The target is a DUF732 domain-containing protein from Pseudomonadota.

Target sequence: MTLLRTSLLSTALLSAALSLSAHADSDAFKKLNYDDSRTALVLVELGGQCNVNAREQDDSWIQAALATNKGPISAATQALREDKPDKYMDALKHLQCPAQ

Starting antibody Fv, with heavy (HC) and light (LC) chains each numbered sequentially: VH: EVQLVESGGGLVQPGGSLRLSCAASGYTFSDSLMNWVRQAPGKGLEWVGMIDPADGTTRYNQKFKDRFTISVDKSKNTLYLQMNSLRAEDTAVYYCARIDLEGPTTGFDYWGQGTLVTVSS VL: DIQMTQSPSSLSASVGDRVTITCRASKTIYWFLAWYQQKPGKAPKLLIYSADSLESGVPSRFSGSGSGTDFTLTISSLQPEDFATYYCQQDLSFSITFGQGTKVEIK

The two are predicted to dock like this:
Amino acid sequence: MTLLRTSLLSTALLSAALSLSAHADSDAFKKLNYDDSRTALVLVELGGQCNVNAREQDDSWIQAALATNKGPISAATQALREDKPDKYMDALKHLQCPAQ
Amino acid sequence: EVQLVESGGGLVQPGGSLRLSCAASGYTFSDSLMNWVRQAPGKGLEWVGMIDPADGTTRYNQKFKDRFTISVDKSKNTLYLQMNSLRAEDTAVYYCARIDLEGPTTGFDYWGQGTLVTVSS
Amino acid sequence: DIQMTQSPSSLSASVGDRVTITCRASKTIYWFLAWYQQKPGKAPKLLIYSADSLESGVPSRFSGSGSGTDFTLTISSLQPEDFATYYCQQDLSFSITFGQGTKVEIK
């Protein structure tokens, strides 16, 4: 499946990259692999919906966001790759803020 | 060393067919998206389509969808472009290029040297 | 499709000049932009990915900037080997699109 290839290791790297981007003006954020960089974009969108800056969140927030939103994140990244903006927006509407 | 080598270009008459090949080596073929990009003489780059070798999923520039088919043979690490109903405007150099799905580089990091297709009476 | 528009179409410059090429996307592509250099008779070569990340082996005089819809490739001090055509490319979606190219010629 070309559309989503996320792993537990990729999740850890994504968490670290998002944290570093908040502190280092996004260089580490842009060094994620093909799929992780698109997942990071969706997490930034989720953060905006939740009134948090995803780039400043710790690993626990990132892990919770990914666990809570596995389906919608997959749908959103697929819609981005397919250039289907209606499907992308629909997937974003299904995102849920992680519990605190 | 990553290498991509195209072959199969040549002279073909309008309405004809041609199959291009791209032999890939030096990396895990299924860890990349494989692409065809063409360039008409004196013109810019035009994306033709892509395939994920892991599952065979393809995407095409809408312009070519009815006439061109992209496929792979995973046992040979080879990408193919089948071109049918060729027209004079299909005259171009055809490149294969990869997107590495595993590393941090996300553009077309390796390209073949291209194979020329000439469609002429 | 996401349309990519480069400016200028061509330019003439001298060795040592600072050269700036721009690329505009028809909608936001965030940071999903690459720059390529192509010399006559050769395949394109990746210079910049993710808007501003320098590809391995590319000289530091090349830099990229921008996000969203407006992007810039800068060559800080043009060298003889930099006379080439430059293309931007979005890779946000599978429907890959390129800018029309900018030819950099010797004055």

All structures and effects on binding here are computed predictions, not measurements.

## Mutant 1

Q: HC Asp52 forms a salt bridge with target Arg5, HC Ile99 touches target Tyr34, and LC Phe32 lies against target Ser37 and Arg38. True or false: HC D52S/I99V with LC F32D would favor binding.

A: False; predicted binding is far worse, and no reliable complex emerges. Losing both a salt bridge and aromatic packing may explain it. The starting design remains the parent, our best so far.

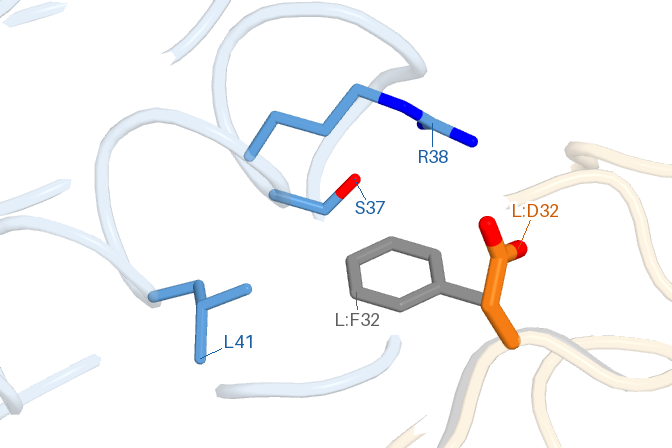
LC F32D overlaid on the parent's pose near target Ser37, Arg38 and Leu41, with the old side chain gray, the new orange and target residues blue. Dashes in these pictures mark polar contacts in a single prediction; a bond that most other predictions lack is treated as absent in the text.

## Mutant 2

Q: LC Trp31 touches target Phe29, Lys30 and Leu41. That lysine also meets LC Ser50 and pairs with LC Asp52. Imagine LC W31M/S50Y/D52W: how would affinity compare?

A: Predicted affinity is lower. LC Tyr50 adds hydrogen bonds, but LC Met31 keeps only target Phe29, the lysine's salt bridge disappears, and LC Tyr30 loses its hydrogen bond to target Glu45. The losses apparently dominate.

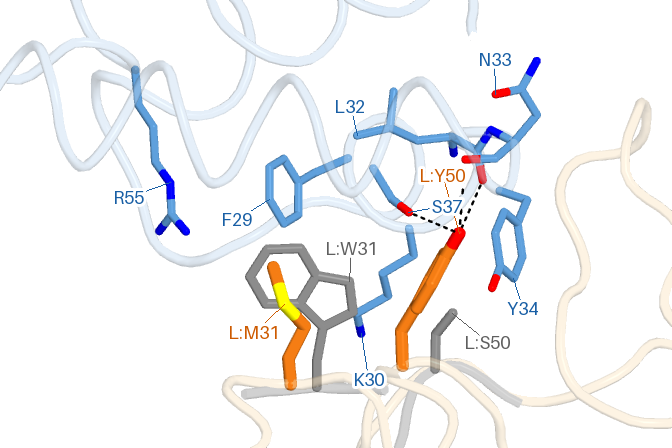
LC W31M/S50Y near target Phe29, Lys30, Leu32 and Ser37.

## Mutant 3

Q: HC Asp55 grazes target Met1 and Thr2, HC Ile99 meets target Tyr34, and LC framework Tyr49 brushes target Lys30. Could HC D55N/I99P with LC Y49W boost binding?

A: No, predicted binding falls sharply, leaving no dependable pose. Proline might distort CDR-H3, but its effect is not isolated.

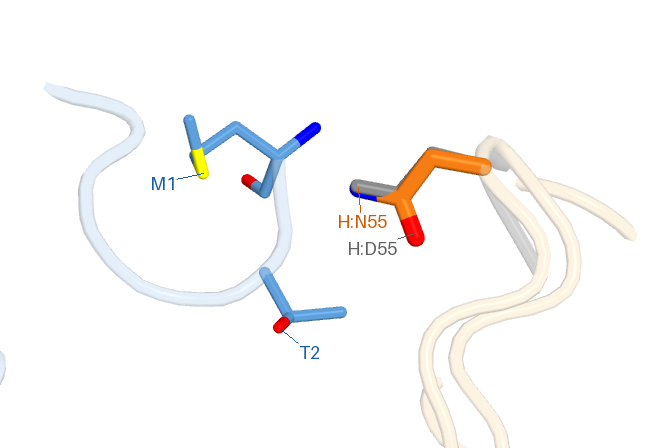
HC D55N overlaid on the parent's pose near target Met1 and Thr2.

## Mutant 4

Q: HC Ile99 and LC Phe94 both touch target Tyr34, and the phenylalanine also reaches target Leu3 and Arg81. Does HC I99V with LC F94L weaken or strengthen binding?

A: It strengthens predicted binding, and this becomes the parent. Both smaller residues still touch target Tyr34, and LC Leu94 keeps the backbone hydrogen bond to target Arg81. No new contact explains the gain.

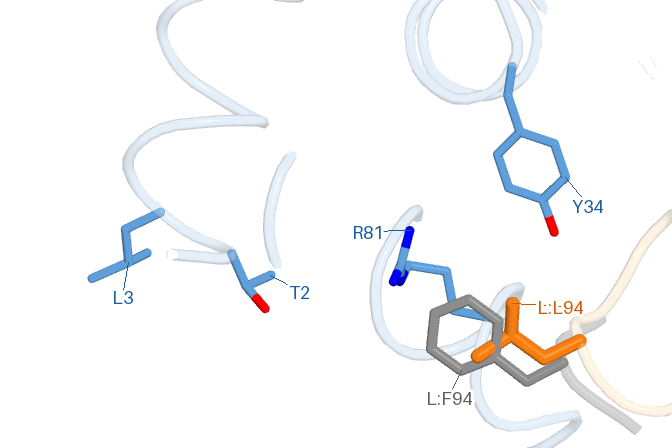
LC F94L near target Leu3, Tyr34 and Arg81.

## Mutant 5

Q: In CDR-L3, LC Leu92 rests against target Leu80 while its backbone hydrogen-bonds to target Arg38. True or false: LC L92A would favor binding.

A: False; it strongly disfavors modelled binding, and the binder has no convincing placement. Alanine probably cannot supply the hydrophobic packing that positions this loop.

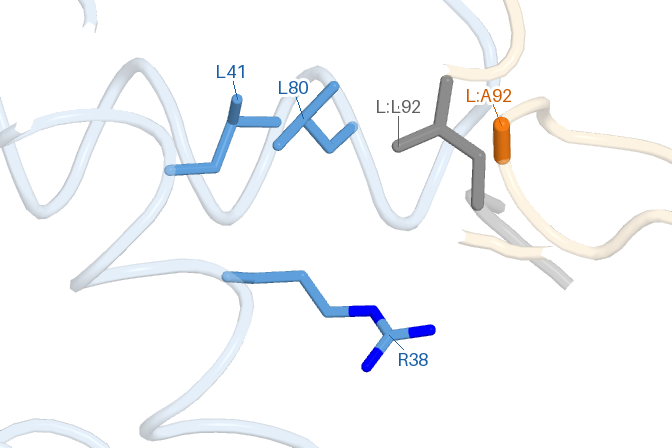
LC L92A overlaid on the parent's pose near target Arg38, Leu41 and Leu80.

## Mutant 6

Q: LC Leu94 touches target Tyr34 and Arg81. Imagine changing only LC L94Y: how would affinity compare?

A: Predicted affinity is comparable, so the parent stays. Tyrosine keeps both partners and hydrogen-bonds to the arginine, while polar links to target Asp83 and Arg38 are lost elsewhere. These changes may cancel.

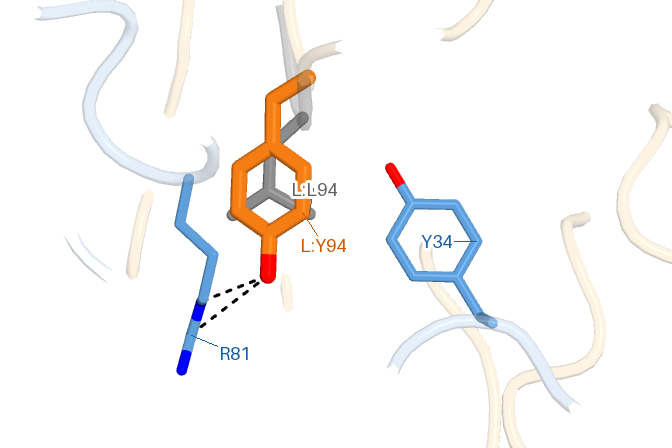
LC L94Y near target Tyr34 and Arg81.

## Mutant 7

Q: HC Leu101 contacts target Tyr34, HC Gly103 skims target residues 32–34, and LC Asp52 pairs with target Lys30. Could HC L101F/G103R with LC D52E boost binding?

A: No, expected binding drops. The salt bridge survives and HC Phe101 reaches target Arg5, but HC Arg103 adds little and HC Leu33 loses target Tyr34. Extra bulk may disturb packing there.

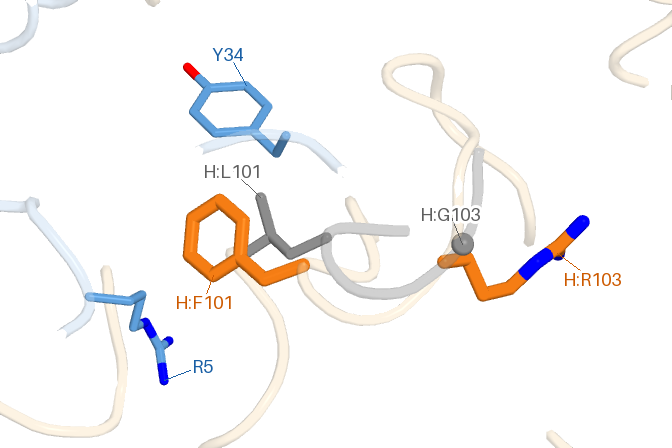
HC L101F/G103R near target Arg5 and Tyr34.

## Mutant 8

Q: HC Leu33 sits against target Tyr34, and HC Asp55 against target Met1. Does HC L33V/D55S weaken or strengthen binding?

A: It weakens predicted binding. Neither replacement holds a steady contact, probably for lack of reach, and LC Lys27 loses its salt bridge to target Asp83.

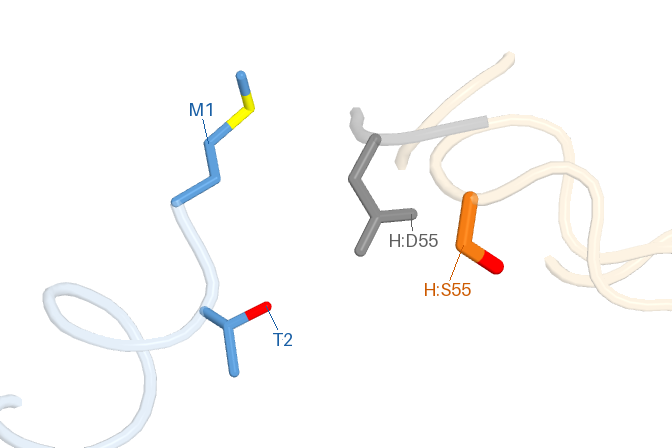
HC D55S near target Met1 and Thr2.

## Mutant 9

Q: HC Leu101, LC Leu92 and LC Leu94 together cover target Tyr34, Leu80 and Arg81. True or false: HC L101E with LC L92Q/L94N would favor binding.

A: False; computed binding is much poorer, with no trustworthy pose. Polar side chains presumably suit these hydrophobic contacts badly.

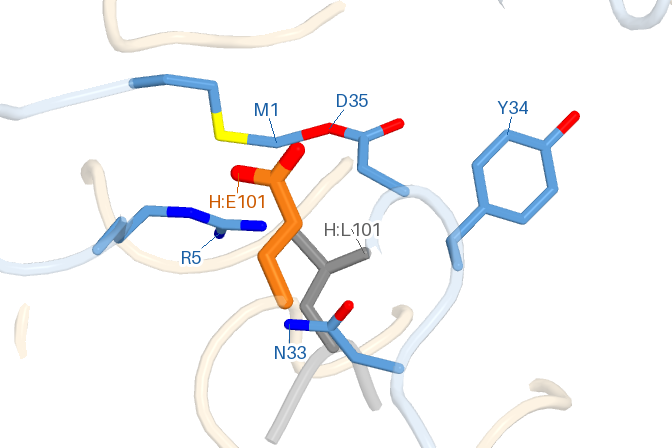
HC L101E near target Arg5, Tyr34 and Asp35.

## Mutant 10

Q: HC Leu33, in CDR-H1, touches target Tyr34. Imagine HC L33F alone: how would affinity compare?

A: Predicted affinity is higher, making this the parent. Phenylalanine meets the same tyrosine, although LC Leu94 no longer does. Packing between aromatic rings plausibly improves the fit.

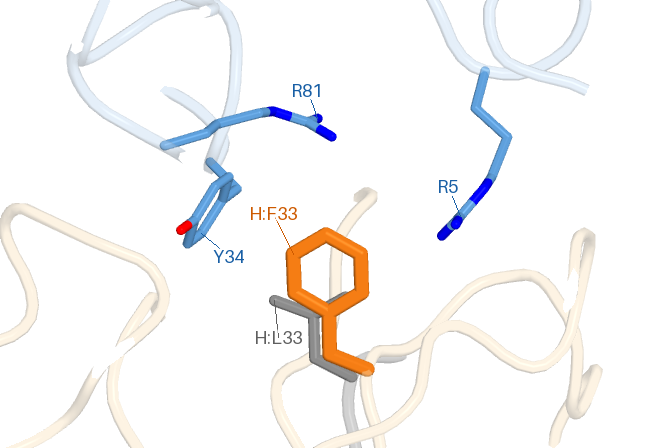
HC L33F near target Arg5, Tyr34 and Arg81.

## Mutant 11

Q: LC Ser93 touches target Asp83, and LC Leu94 holds target Arg81 through packing and a backbone hydrogen bond. Could LC S93G/L94R boost binding?

A: No, predicted binding is greatly reduced. LC Gly93 makes no lasting contact, and LC Arg94 leaves target Arg81 for Asp83. Loop flexibility and repulsion between arginines may both contribute.

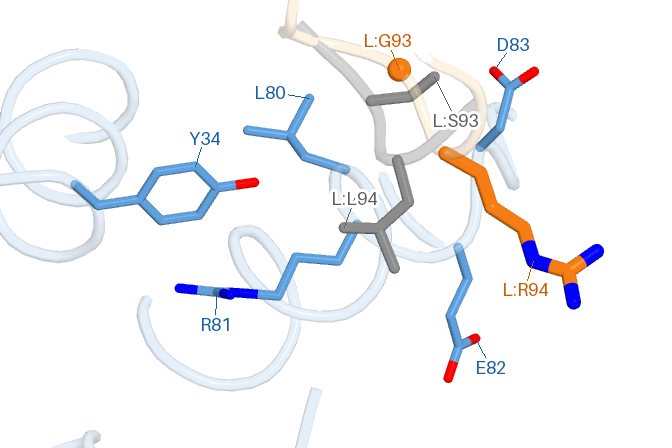
LC S93G/L94R near target Arg81, Glu82 and Asp83.

## Mutant 12

Q: HC Ala54 touches target Met1, LC Trp31 spans target Lys30 and Leu41, and LC Ser93 meets target Asp83. Does HC A54S with LC W31F/S93E weaken or strengthen binding?

A: It weakens modelled binding severely, and no reliable complex forms. Glutamate beside an aspartate may be repelled, and the smaller ring may pack less well.

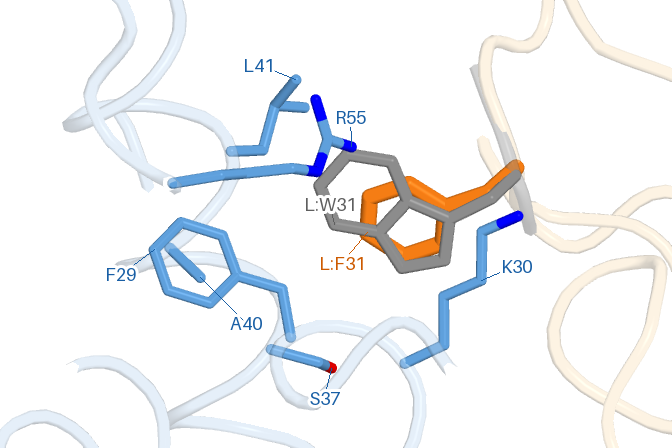
LC W31F overlaid on the parent's pose near target Phe29, Lys30 and Leu41.

## Mutant 13

Q: HC Thr105, in CDR-H3, has no stable partner, LC Ser53 grazes target Lys30 and Lys31, and LC Ser93 touches target Asp83. True or false: HC T105D with LC S53Q/S93V would favor binding.

A: True, by prediction, and all three substitutions enter the parent. HC Asp105 forms a salt bridge with target Arg38, touches target Tyr34 and makes a backbone hydrogen bond with target Leu32. LC Gln53 lies against both lysines, and LC Val93 keeps target Asp83. The new charge pair is an attractive explanation, but credit cannot be divided.

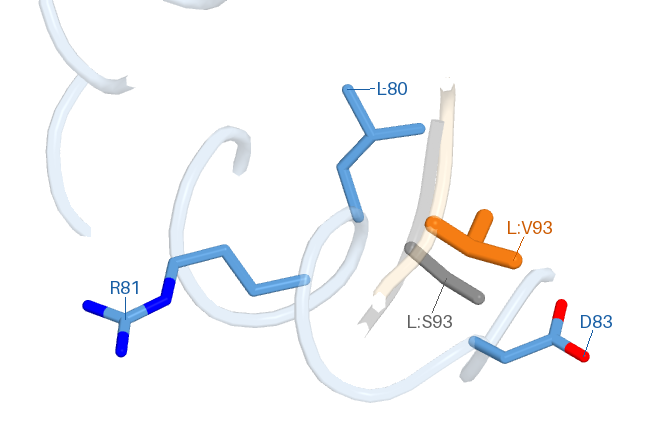
LC S93V near target Leu80, Arg81 and Asp83.

## Mutant 14

Q: HC Ala54, in CDR-H2, contacts target Met1. Imagine HC A54S by itself: how would affinity compare?

A: Predicted affinity is roughly unchanged, and alanine stays. Serine loses the methionine and only brushes target Arg5. That contact seems dispensable, suggesting that the LC substitutions drove mutant 12's decline.

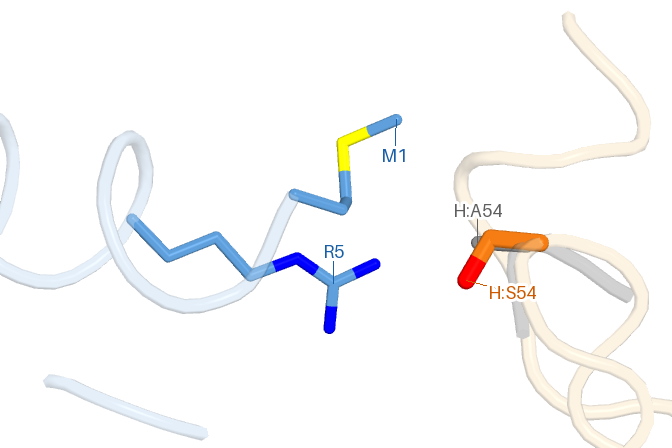
HC A54S near target Met1 and Arg5.

## Mutant 15

Q: HC Leu101 lies against target Tyr34. Could HC L101Y boost binding?

A: No, predicted binding declines. Tyrosine keeps that contact, reaches target Arg5 and hydrogen-bonds to target Asp35, so the contacts do not explain the loss.

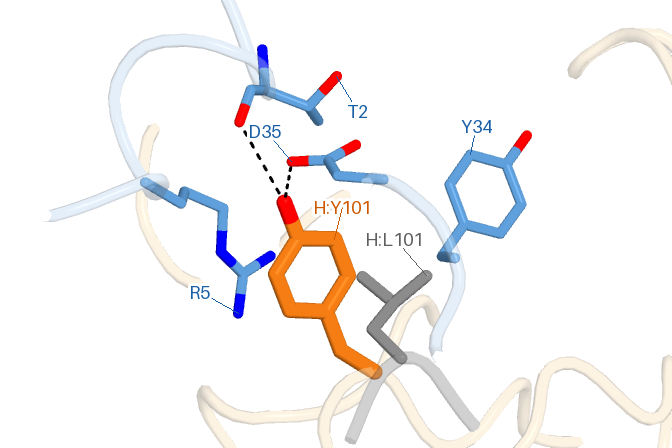
HC L101Y near target Arg5, Tyr34 and Asp35.

## What the target wants

The best design is mutant 13, carrying HC L33F/I99V/T105D and LC S53Q/S93V/F94L. It is predicted to bind far better than the start.

Its sequence: VH: EVQLVESGGGLVQPGGSLRLSCAASGYTFSDSFMNWVRQAPGKGLEWVGMIDPADGTTRYNQKFKDRFTISVDKSKNTLYLQMNSLRAEDTAVYYCARVDLEGPDTGFDYWGQGTLVTVSS VL: DIQMTQSPSSLSASVGDRVTITCRASKTIYWFLAWYQQKPGKAPKLLIYSADQLESGVPSRFSGSGSGTDFTLTISSLQPEDFATYYCQQDLVLSITFGQGTKVEIK

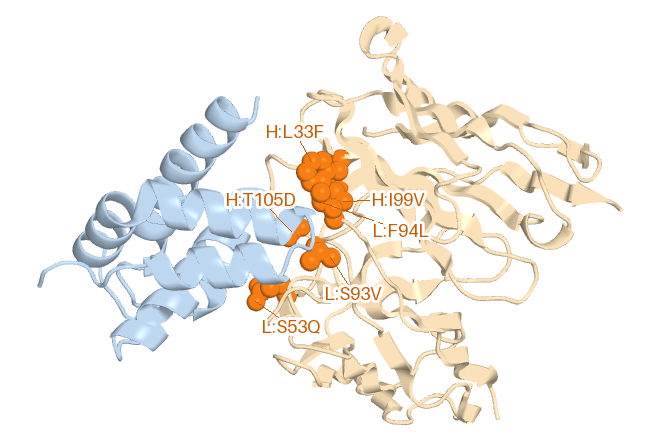
The final complex, with the target pale blue, the binder pale orange and side chains changed from the start as orange spheres.

The predictions favor hydrophobic packing around target Tyr34, with phenylalanine at HC 33 and leucine at HC 101. In CDR-L3, they favor LC Leu92 against target Leu80, and leucine or tyrosine at LC 94 beside target Arg81. The best design also retains aromatic LC residues 30–32 over target Leu41.

Acidic partners meet the target's positive charges: HC Asp52 for Arg5, LC Asp52 for Lys30, and HC Asp105 with LC Asp91 for Arg38.

The predictions argue against shortening LC Leu92 or placing an aromatic ring at HC 101. Combined substitutions also warn, less directly, against making hydrophobic contacts polar, replacing LC Trp31 or putting like charges near target Arg81 and Asp83. Extra contacts alone do not ensure better predicted binding.